The target is a minor capsid protein from Brevibacillus, possibly a single domain of it.

Target sequence: MEINKIIKKYLVSKGYNEKEIFLNARPARECISVYSTPGGEPENGLCYPGFQINVKRKDGAYEEIQQITKLLHKIVNATVSGVKIRGFRILDSTPYKLTEEDGCFVYIRNFRLIVKESDI

Starting nanobody, numbered sequentially along the chain: QVQLQESGGGLVQAGGSLRLSCAASGSISNFLVLGWYRQAPGKEREFVAAILREAGPRYADSVKGRFTISRDNAKNTVYLQMNSLKPEDTAVYYCAVEFEDEGDHAYWGQGTQVTVSS

Backbone model:
């Protein structure tokens, strides 16, 4: 199970529409994107898969990525698609404006999860 | 600790309207997600509408354009205005709130029945 799919499913469970969230892609319109990124070294049966959230909005992207960060902080001890989330790390101290495109601002933030290798 | 109580359900003809209310016993001003869900017999509970504090309202595709979520800060109450009701909207409707600092759990109401006759 790819971690970005787990993150998408979790955000949908919190009210996001499936059609506004894209995996490893950012379309030329307002959207949320979840990119898989390199994770941490596996250790003691655990792994540390990485992902990046992109928020692309004409307005309010910084506030929205903060909202998403707060939702993601609650993922610890949840089970999503049979995978128990054992930990959550925020890698960026604050969200970062990556670019402006298509009349939108794009803010990003990087994260890691802690999961059992056997679950993925 | 917050207790939620839904009201406003009932029997209505297709094409009609209902307004659901959810009164909270404690403050919900610091909510992270505040929303409505529904469960039809034999089906899993499904998302209907929510207010994300920093991202505004979200709606399931099946209700978009017909339902409107809103809140009254002074009354500590969230509403679901349901217009152009269809028999497929028949379900028990639940309100729920999630807060930033309480892990992955939500406070749920007991639900209110909505029945839409053809």

All structures and outcomes here were computed by a model, and none was measured in an assay.

The mutation L52→P replaced a CDR2 leucine that rested against Y16, in a target loop. The model expected binding to fall sharply and could not place the variant reliably. Proline shortens the side chain and constrains the backbone, and either effect may have unsettled CDR2.

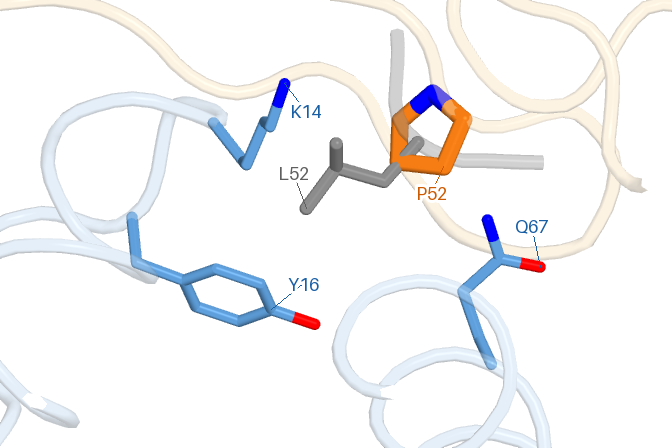
L52→P with target K14, Y16 and Q67, showing the old side chain in gray, the new one in orange and target residues in blue. The close-ups each come from a single predicted structure, whose polar contacts are dashed; a bond that most other predictions lack is treated as absent in the text.

L32→A/E102→A trimmed two side chains. CDR1's L32 lay against Q67, K70, L71 and K74 on a target helix, while CDR3's E102 only grazed K74. Judged against the parent sequence, the best design so far, the predicted hold was far looser, with no dependable pose. Lost leucine packing is the likelier cause, though the mutations were not separated.

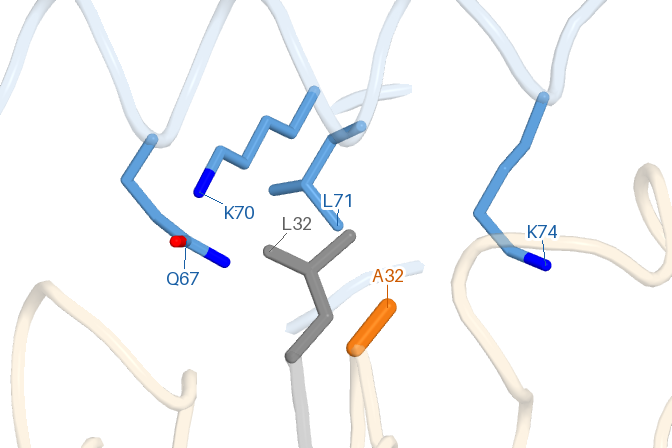
L32→A beside target Q67, K70, L71 and K74.

L52→A/E100→D shortened both the leucine on target Y16 and a CDR3 glutamate that formed a salt bridge with target K70. The variant was predicted to be a much weaker binder, and its placement was uncertain. Either shorter side chain may have fallen short of its partner.

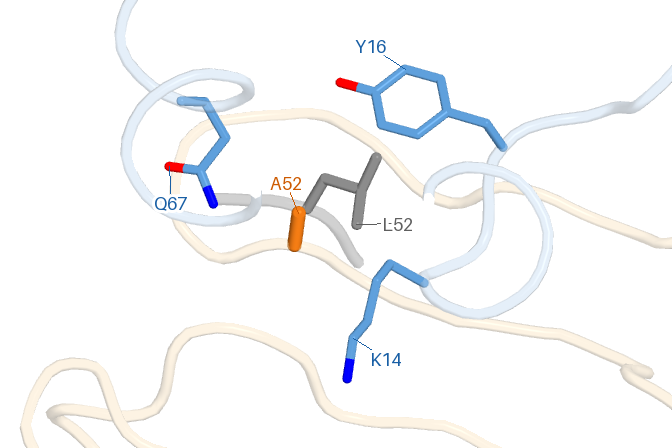
L52→A beside target K14, Y16 and Q67.

D104→E lengthened a CDR3 acid paired with K14, on another target helix. Binding was expected to stay about level, and the parent sequence was kept. The glutamate lost the salt bridge and merely brushed target K74, suggesting that this ion pair was dispensable.

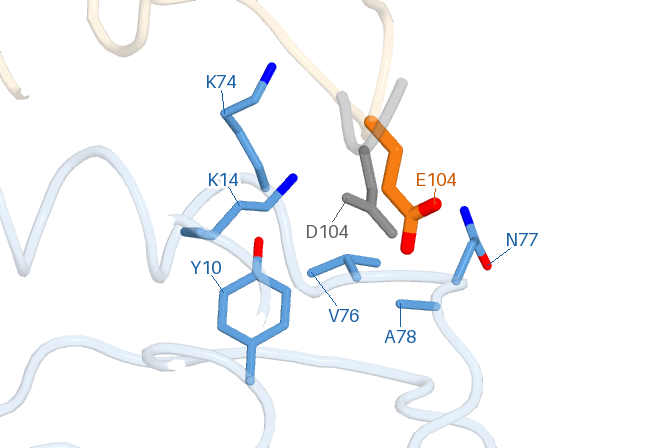
D104→E near target Y10, K14, K74 and A78.

E98→D shortened a CDR3 glutamate that formed salt bridges with target K14 and K74. The modelled hold was far looser than the parent's, and no convincing complex emerged. Charge alone evidently did not suffice, perhaps because the shorter acid sat poorly between the lysines.

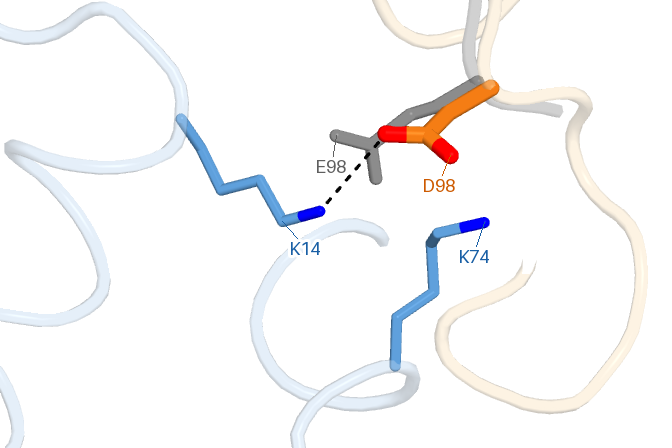
E98→D with target K14 and K74.

L32→F put an aromatic ring in place of the CDR1 leucine lying along target Q67, K70, L71 and K74. The variant was predicted to bind far more weakly and had no reliable pose. Together with the alanine variant, this suggested a site that fits leucine's size and shape closely.

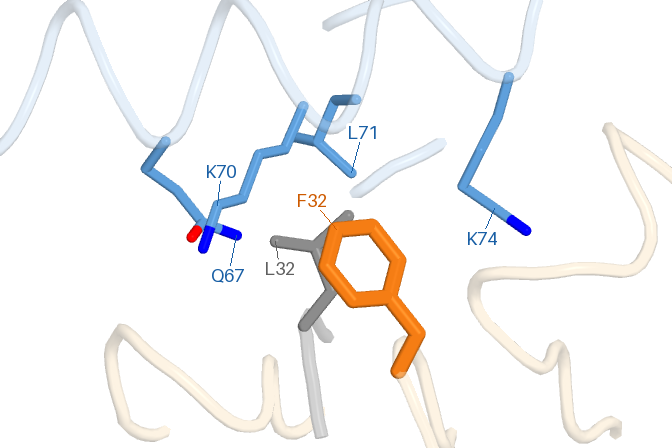
L32→F against target Q67, K70, L71 and K74.

E98→Q/D104→M neutralized two CDR3 acids, both paired with target K14 and the former also with K74. The model expected a steep drop in binding and settled on no clear pose. Removing both charges beside the lysines may have been too costly, although methionine's bulk could also have interfered.

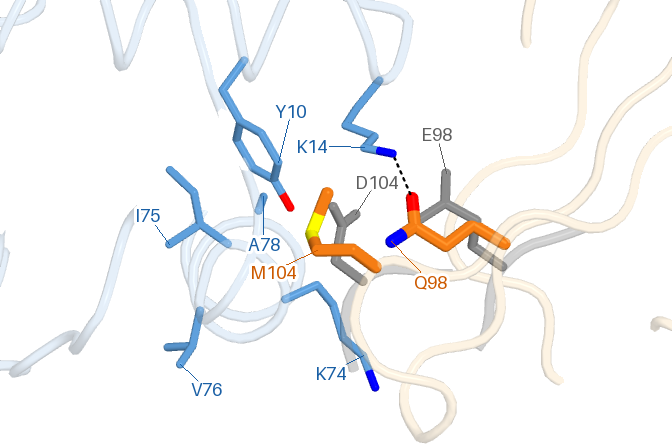
E98→Q/D104→M near target Y10, K14 and K74.

R53→K/H105→Y changed a CDR2 arginine that sat near the like charge of target K70, and a CDR3 histidine that skimmed target K74. The predicted hold was firmer, and this variant became the parent sequence. K53 lightly touched target Q67, Y105 still only skimmed K74, and binder L52 gained contact with target G15, although binder R58 lost its salt bridge to target E64. Reduced repulsion from K70 is plausible, but neither mutation was tested alone.

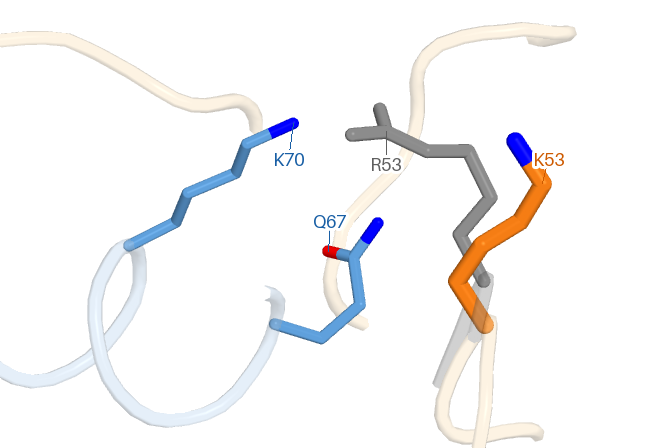
R53→K near target Q67 and K70.

L52→Y/D104→S altered the leucine now resting on target G15 and Y16 and the aspartate paired with target K14. Versus the new parent, this was probably a much weaker binder, which the model could not position with confidence. Tyrosine may have crowded the target loop, or serine may have left too little negative charge near the lysines.

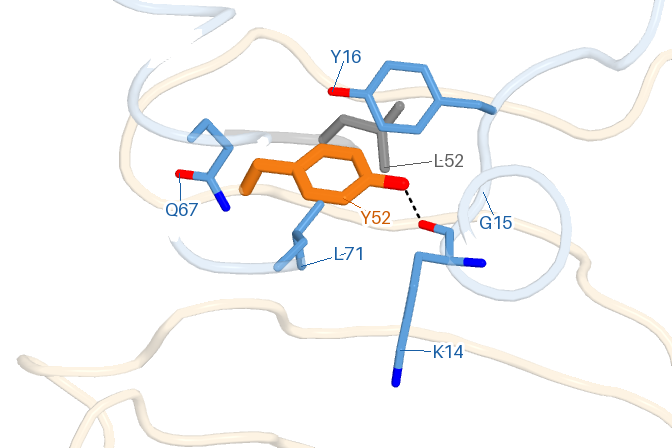
L52→Y near target G15, Y16, Q67 and L71.

L32→F/K53→R replaced the leucine on target K70 and L71 and restored arginine where lysine had lightly touched target Q67. Predicted binding fell sharply, leaving no trustworthy pose. The phenylalanine was the stronger suspect, since it had done the same alone, whereas the starting design had accommodated R53.

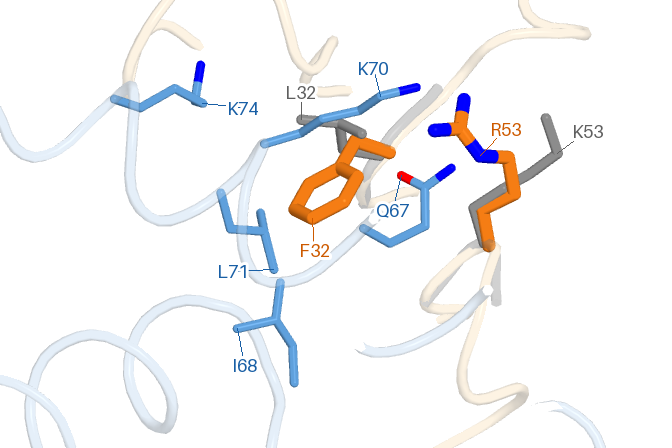
L32→F/K53→R laid onto the earlier design's pose, with target Q67, K70, L71 and K74.

E54→L removed a CDR2 acid lying against target E63, E64 and Q67. The computed hold was firmer than the parent's, and the mutation was carried forward. Leucine packed along target E63, Q66, Q67 and K70, with a backbone hydrogen bond to Q67, and binder R58 regained its salt bridge to target E64. The gain probably came from taking a negative charge away from an acidic patch while covering the nonpolar stems of the helix's side chains.

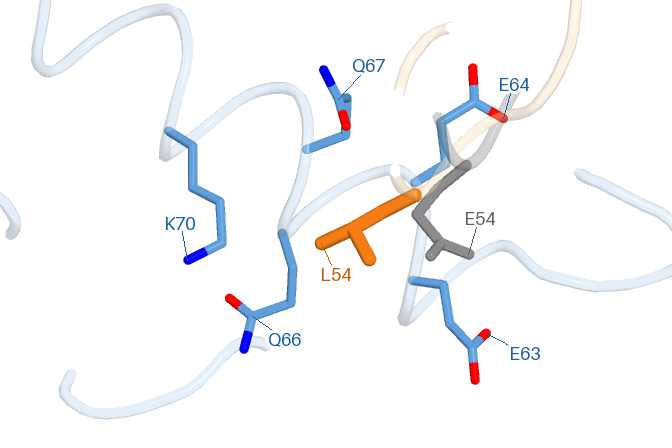
E54→L along target E63, E64, Q66, Q67 and K70.

F99→K/E100→S changed neighboring CDR3 residues: F99 hydrogen-bonded to target K74 through its backbone, and E100 paired with target K70. The variant was predicted to be a far weaker binder, with no well-defined placement. Adding a positive charge and removing a negative one beside these lysines probably made the surfaces less compatible.

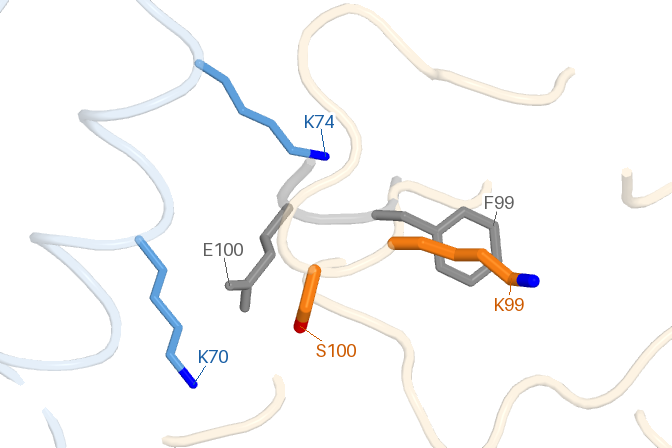
F99→K/E100→S near target K70 and K74.

V33→I/E98→N enlarged a CDR1 valine in faint contact with target K14 and L71, and replaced the glutamate bridging target K14 and K74. The model expected binding to rise, and both mutations entered the parent sequence. I33 packed against target G15 and Y16, while N98 hydrogen-bonded to the backbone of target K14. In the binder framework, Y37 gained a hydrogen bond to the target G15 backbone, and E46 a salt bridge to target K19. A closer fit around this loop may have outweighed the lost E98 salt bridges, though the credit cannot be divided between the mutations.

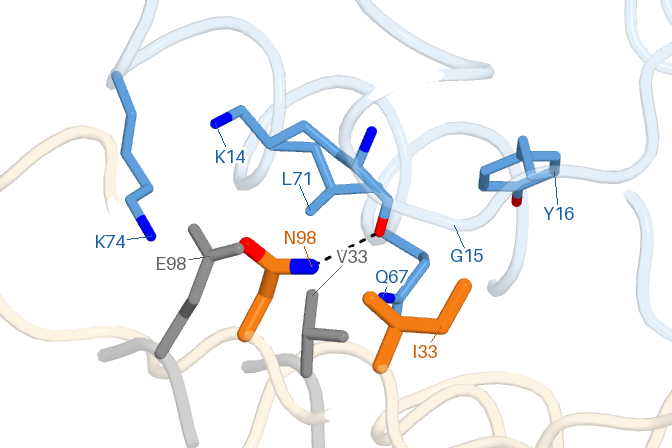
V33→I/E98→N with target K14, G15, Y16 and K74.

I33→E/L54→H put polar side chains in place of the isoleucine on target G15 and Y16 and the leucine on target Q66, Q67 and K70. The predicted hold was much looser than the parent's, and the pose was unresolved. Burying a charge at position 33 or losing leucine's packing at 54 could each account for this.

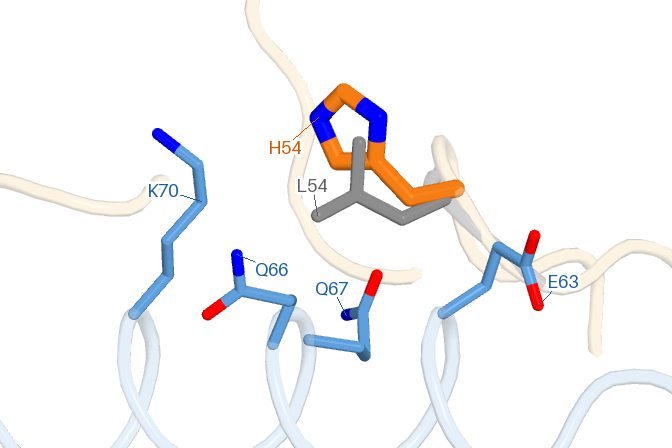
L54→H laid onto the earlier design's pose, with target E63, Q66, Q67 and K70.

L52→F enlarged the CDR2 leucine, which by now touched target Y16, E64 and Q67. The variant was predicted to be the weaker binder and was set aside. The ring kept Y16 and Q67 but not E64, and binder I33, A55 and N98 lost packing against target G15, E63 and K14, respectively. The extra bulk may have nudged neighboring residues off the surface.

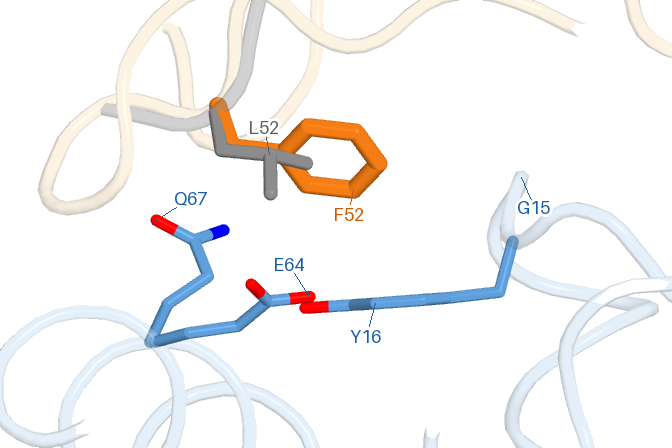
L52→F among target G15, Y16, E64 and Q67.

A55→M/F99→W enlarged a CDR2 alanine tucked against target E63 and E64, and the phenylalanine whose backbone bonded to target K74. The model expected a large loss of binding and found no credible pose. Position 55 may have had little spare room, or tryptophan may have distorted CDR3.

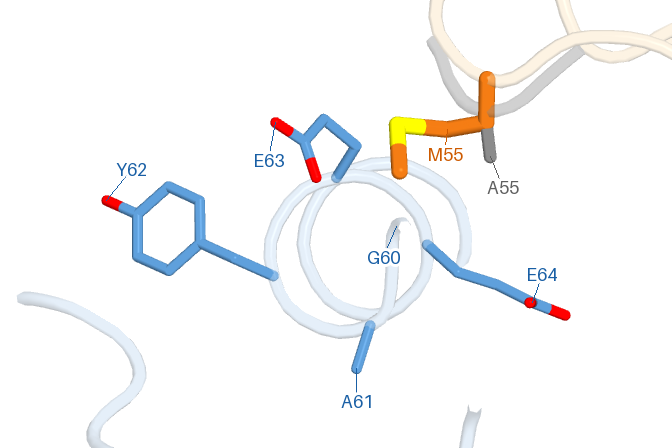
A55→M laid onto the earlier design's pose, near target G60, E63 and E64.

L52→F/A106→T again replaced the leucine on target Y16, E64 and Q67, this time along with a CDR3 alanine that had no persistent target contact. The modelled hold was firmer, and the variant became the parent sequence. F52 made the same contacts as before, with the same losses nearby, but binder D104 now packed against target Y10 and K74. Because L52→F alone had lowered predicted binding, threonine made the difference in this background. It only grazed target K14, so it may have acted indirectly by repositioning CDR3.

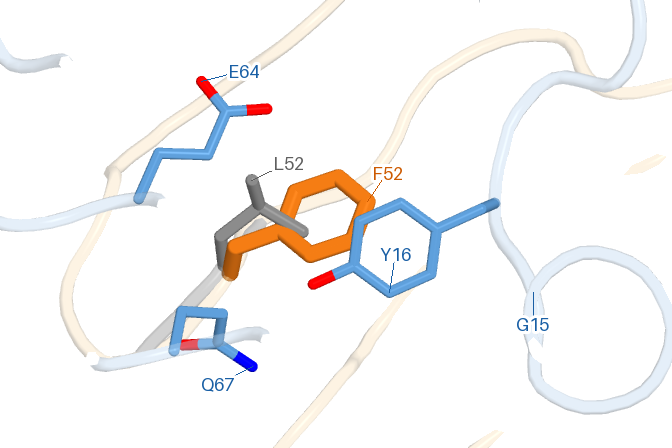
L52→F beside target G15, Y16, E64 and Q67.

K53→Q/R58→L removed two positive charges from CDR2. K53 had a backbone hydrogen bond to target Q67, and R58 paired with target E64 while lying against the like-charged R57. The variant was probably a far weaker binder, and its predicted placement was unreliable. Losing positive charge near the target's acidic patch is a possible cause, but the mutations were not separated.

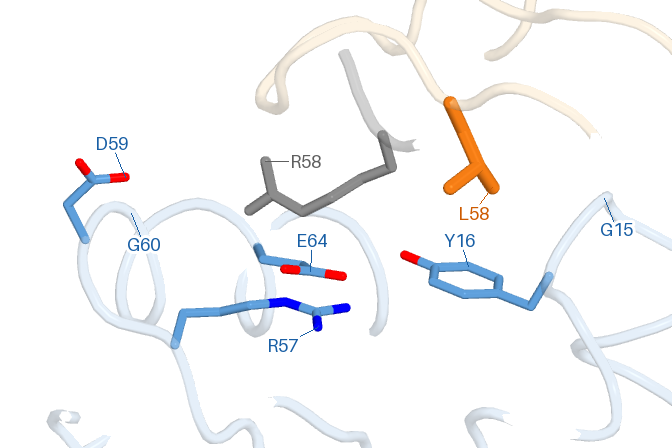
R58→L near target Y16, R57, D59 and E64.

The best design overall carried V33→I/L52→F/R53→K/E54→L/E98→N/H105→Y/A106→T. It was predicted to bind far better than the starting nanobody, with a confidently modelled interface.

Final sequence: QVQLQESGGGLVQAGGSLRLSCAASGSISNFLILGWYRQAPGKEREFVAAIFKLAGPRYADSVKGRFTISRDNAKNTVYLQMNSLKPEDTAVYYCAVNFEDEGDYTYWGQGTQVTVSS

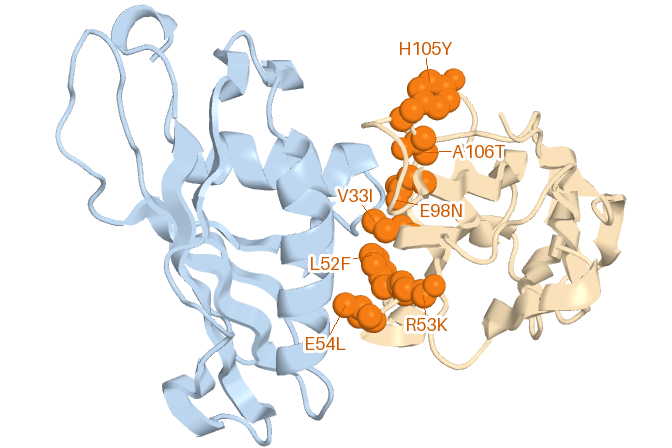
The final complex, with the target in pale blue, the binder in pale orange and side chains that differ from the start as orange spheres.

The predictions favor a binder that covers the target helix from E63 to K74 together with K14 and the adjoining G15–Y16 loop. On the helix, they favor leucine at binder position 32 against K70 and L71, leucine rather than an acid at 54, and backbone hydrogen bonds to Q67 and K74. At the loop, they favor hydrophobic packing from positions 33 and 52, with phenylalanine at 52 preferred only alongside T106, and backbone recognition by binder Y37 and N98.

Around this core, the favored design kept complementary charges: binder E100 with target K70, an acid at 104 near K14 and K74, and R58 with E64. Position 98 did not need a charge, at least alongside I33.

The clearest mutations to avoid, each sharply unfavorable alone in the model, are L32→F, L52→P and E98→D. Evidence from paired mutations also argues, less firmly, against shrinking 32 or 52, placing a charge at 33, adding bulk at 55 or 99, and making CDR3 more positive beside the target's lysines.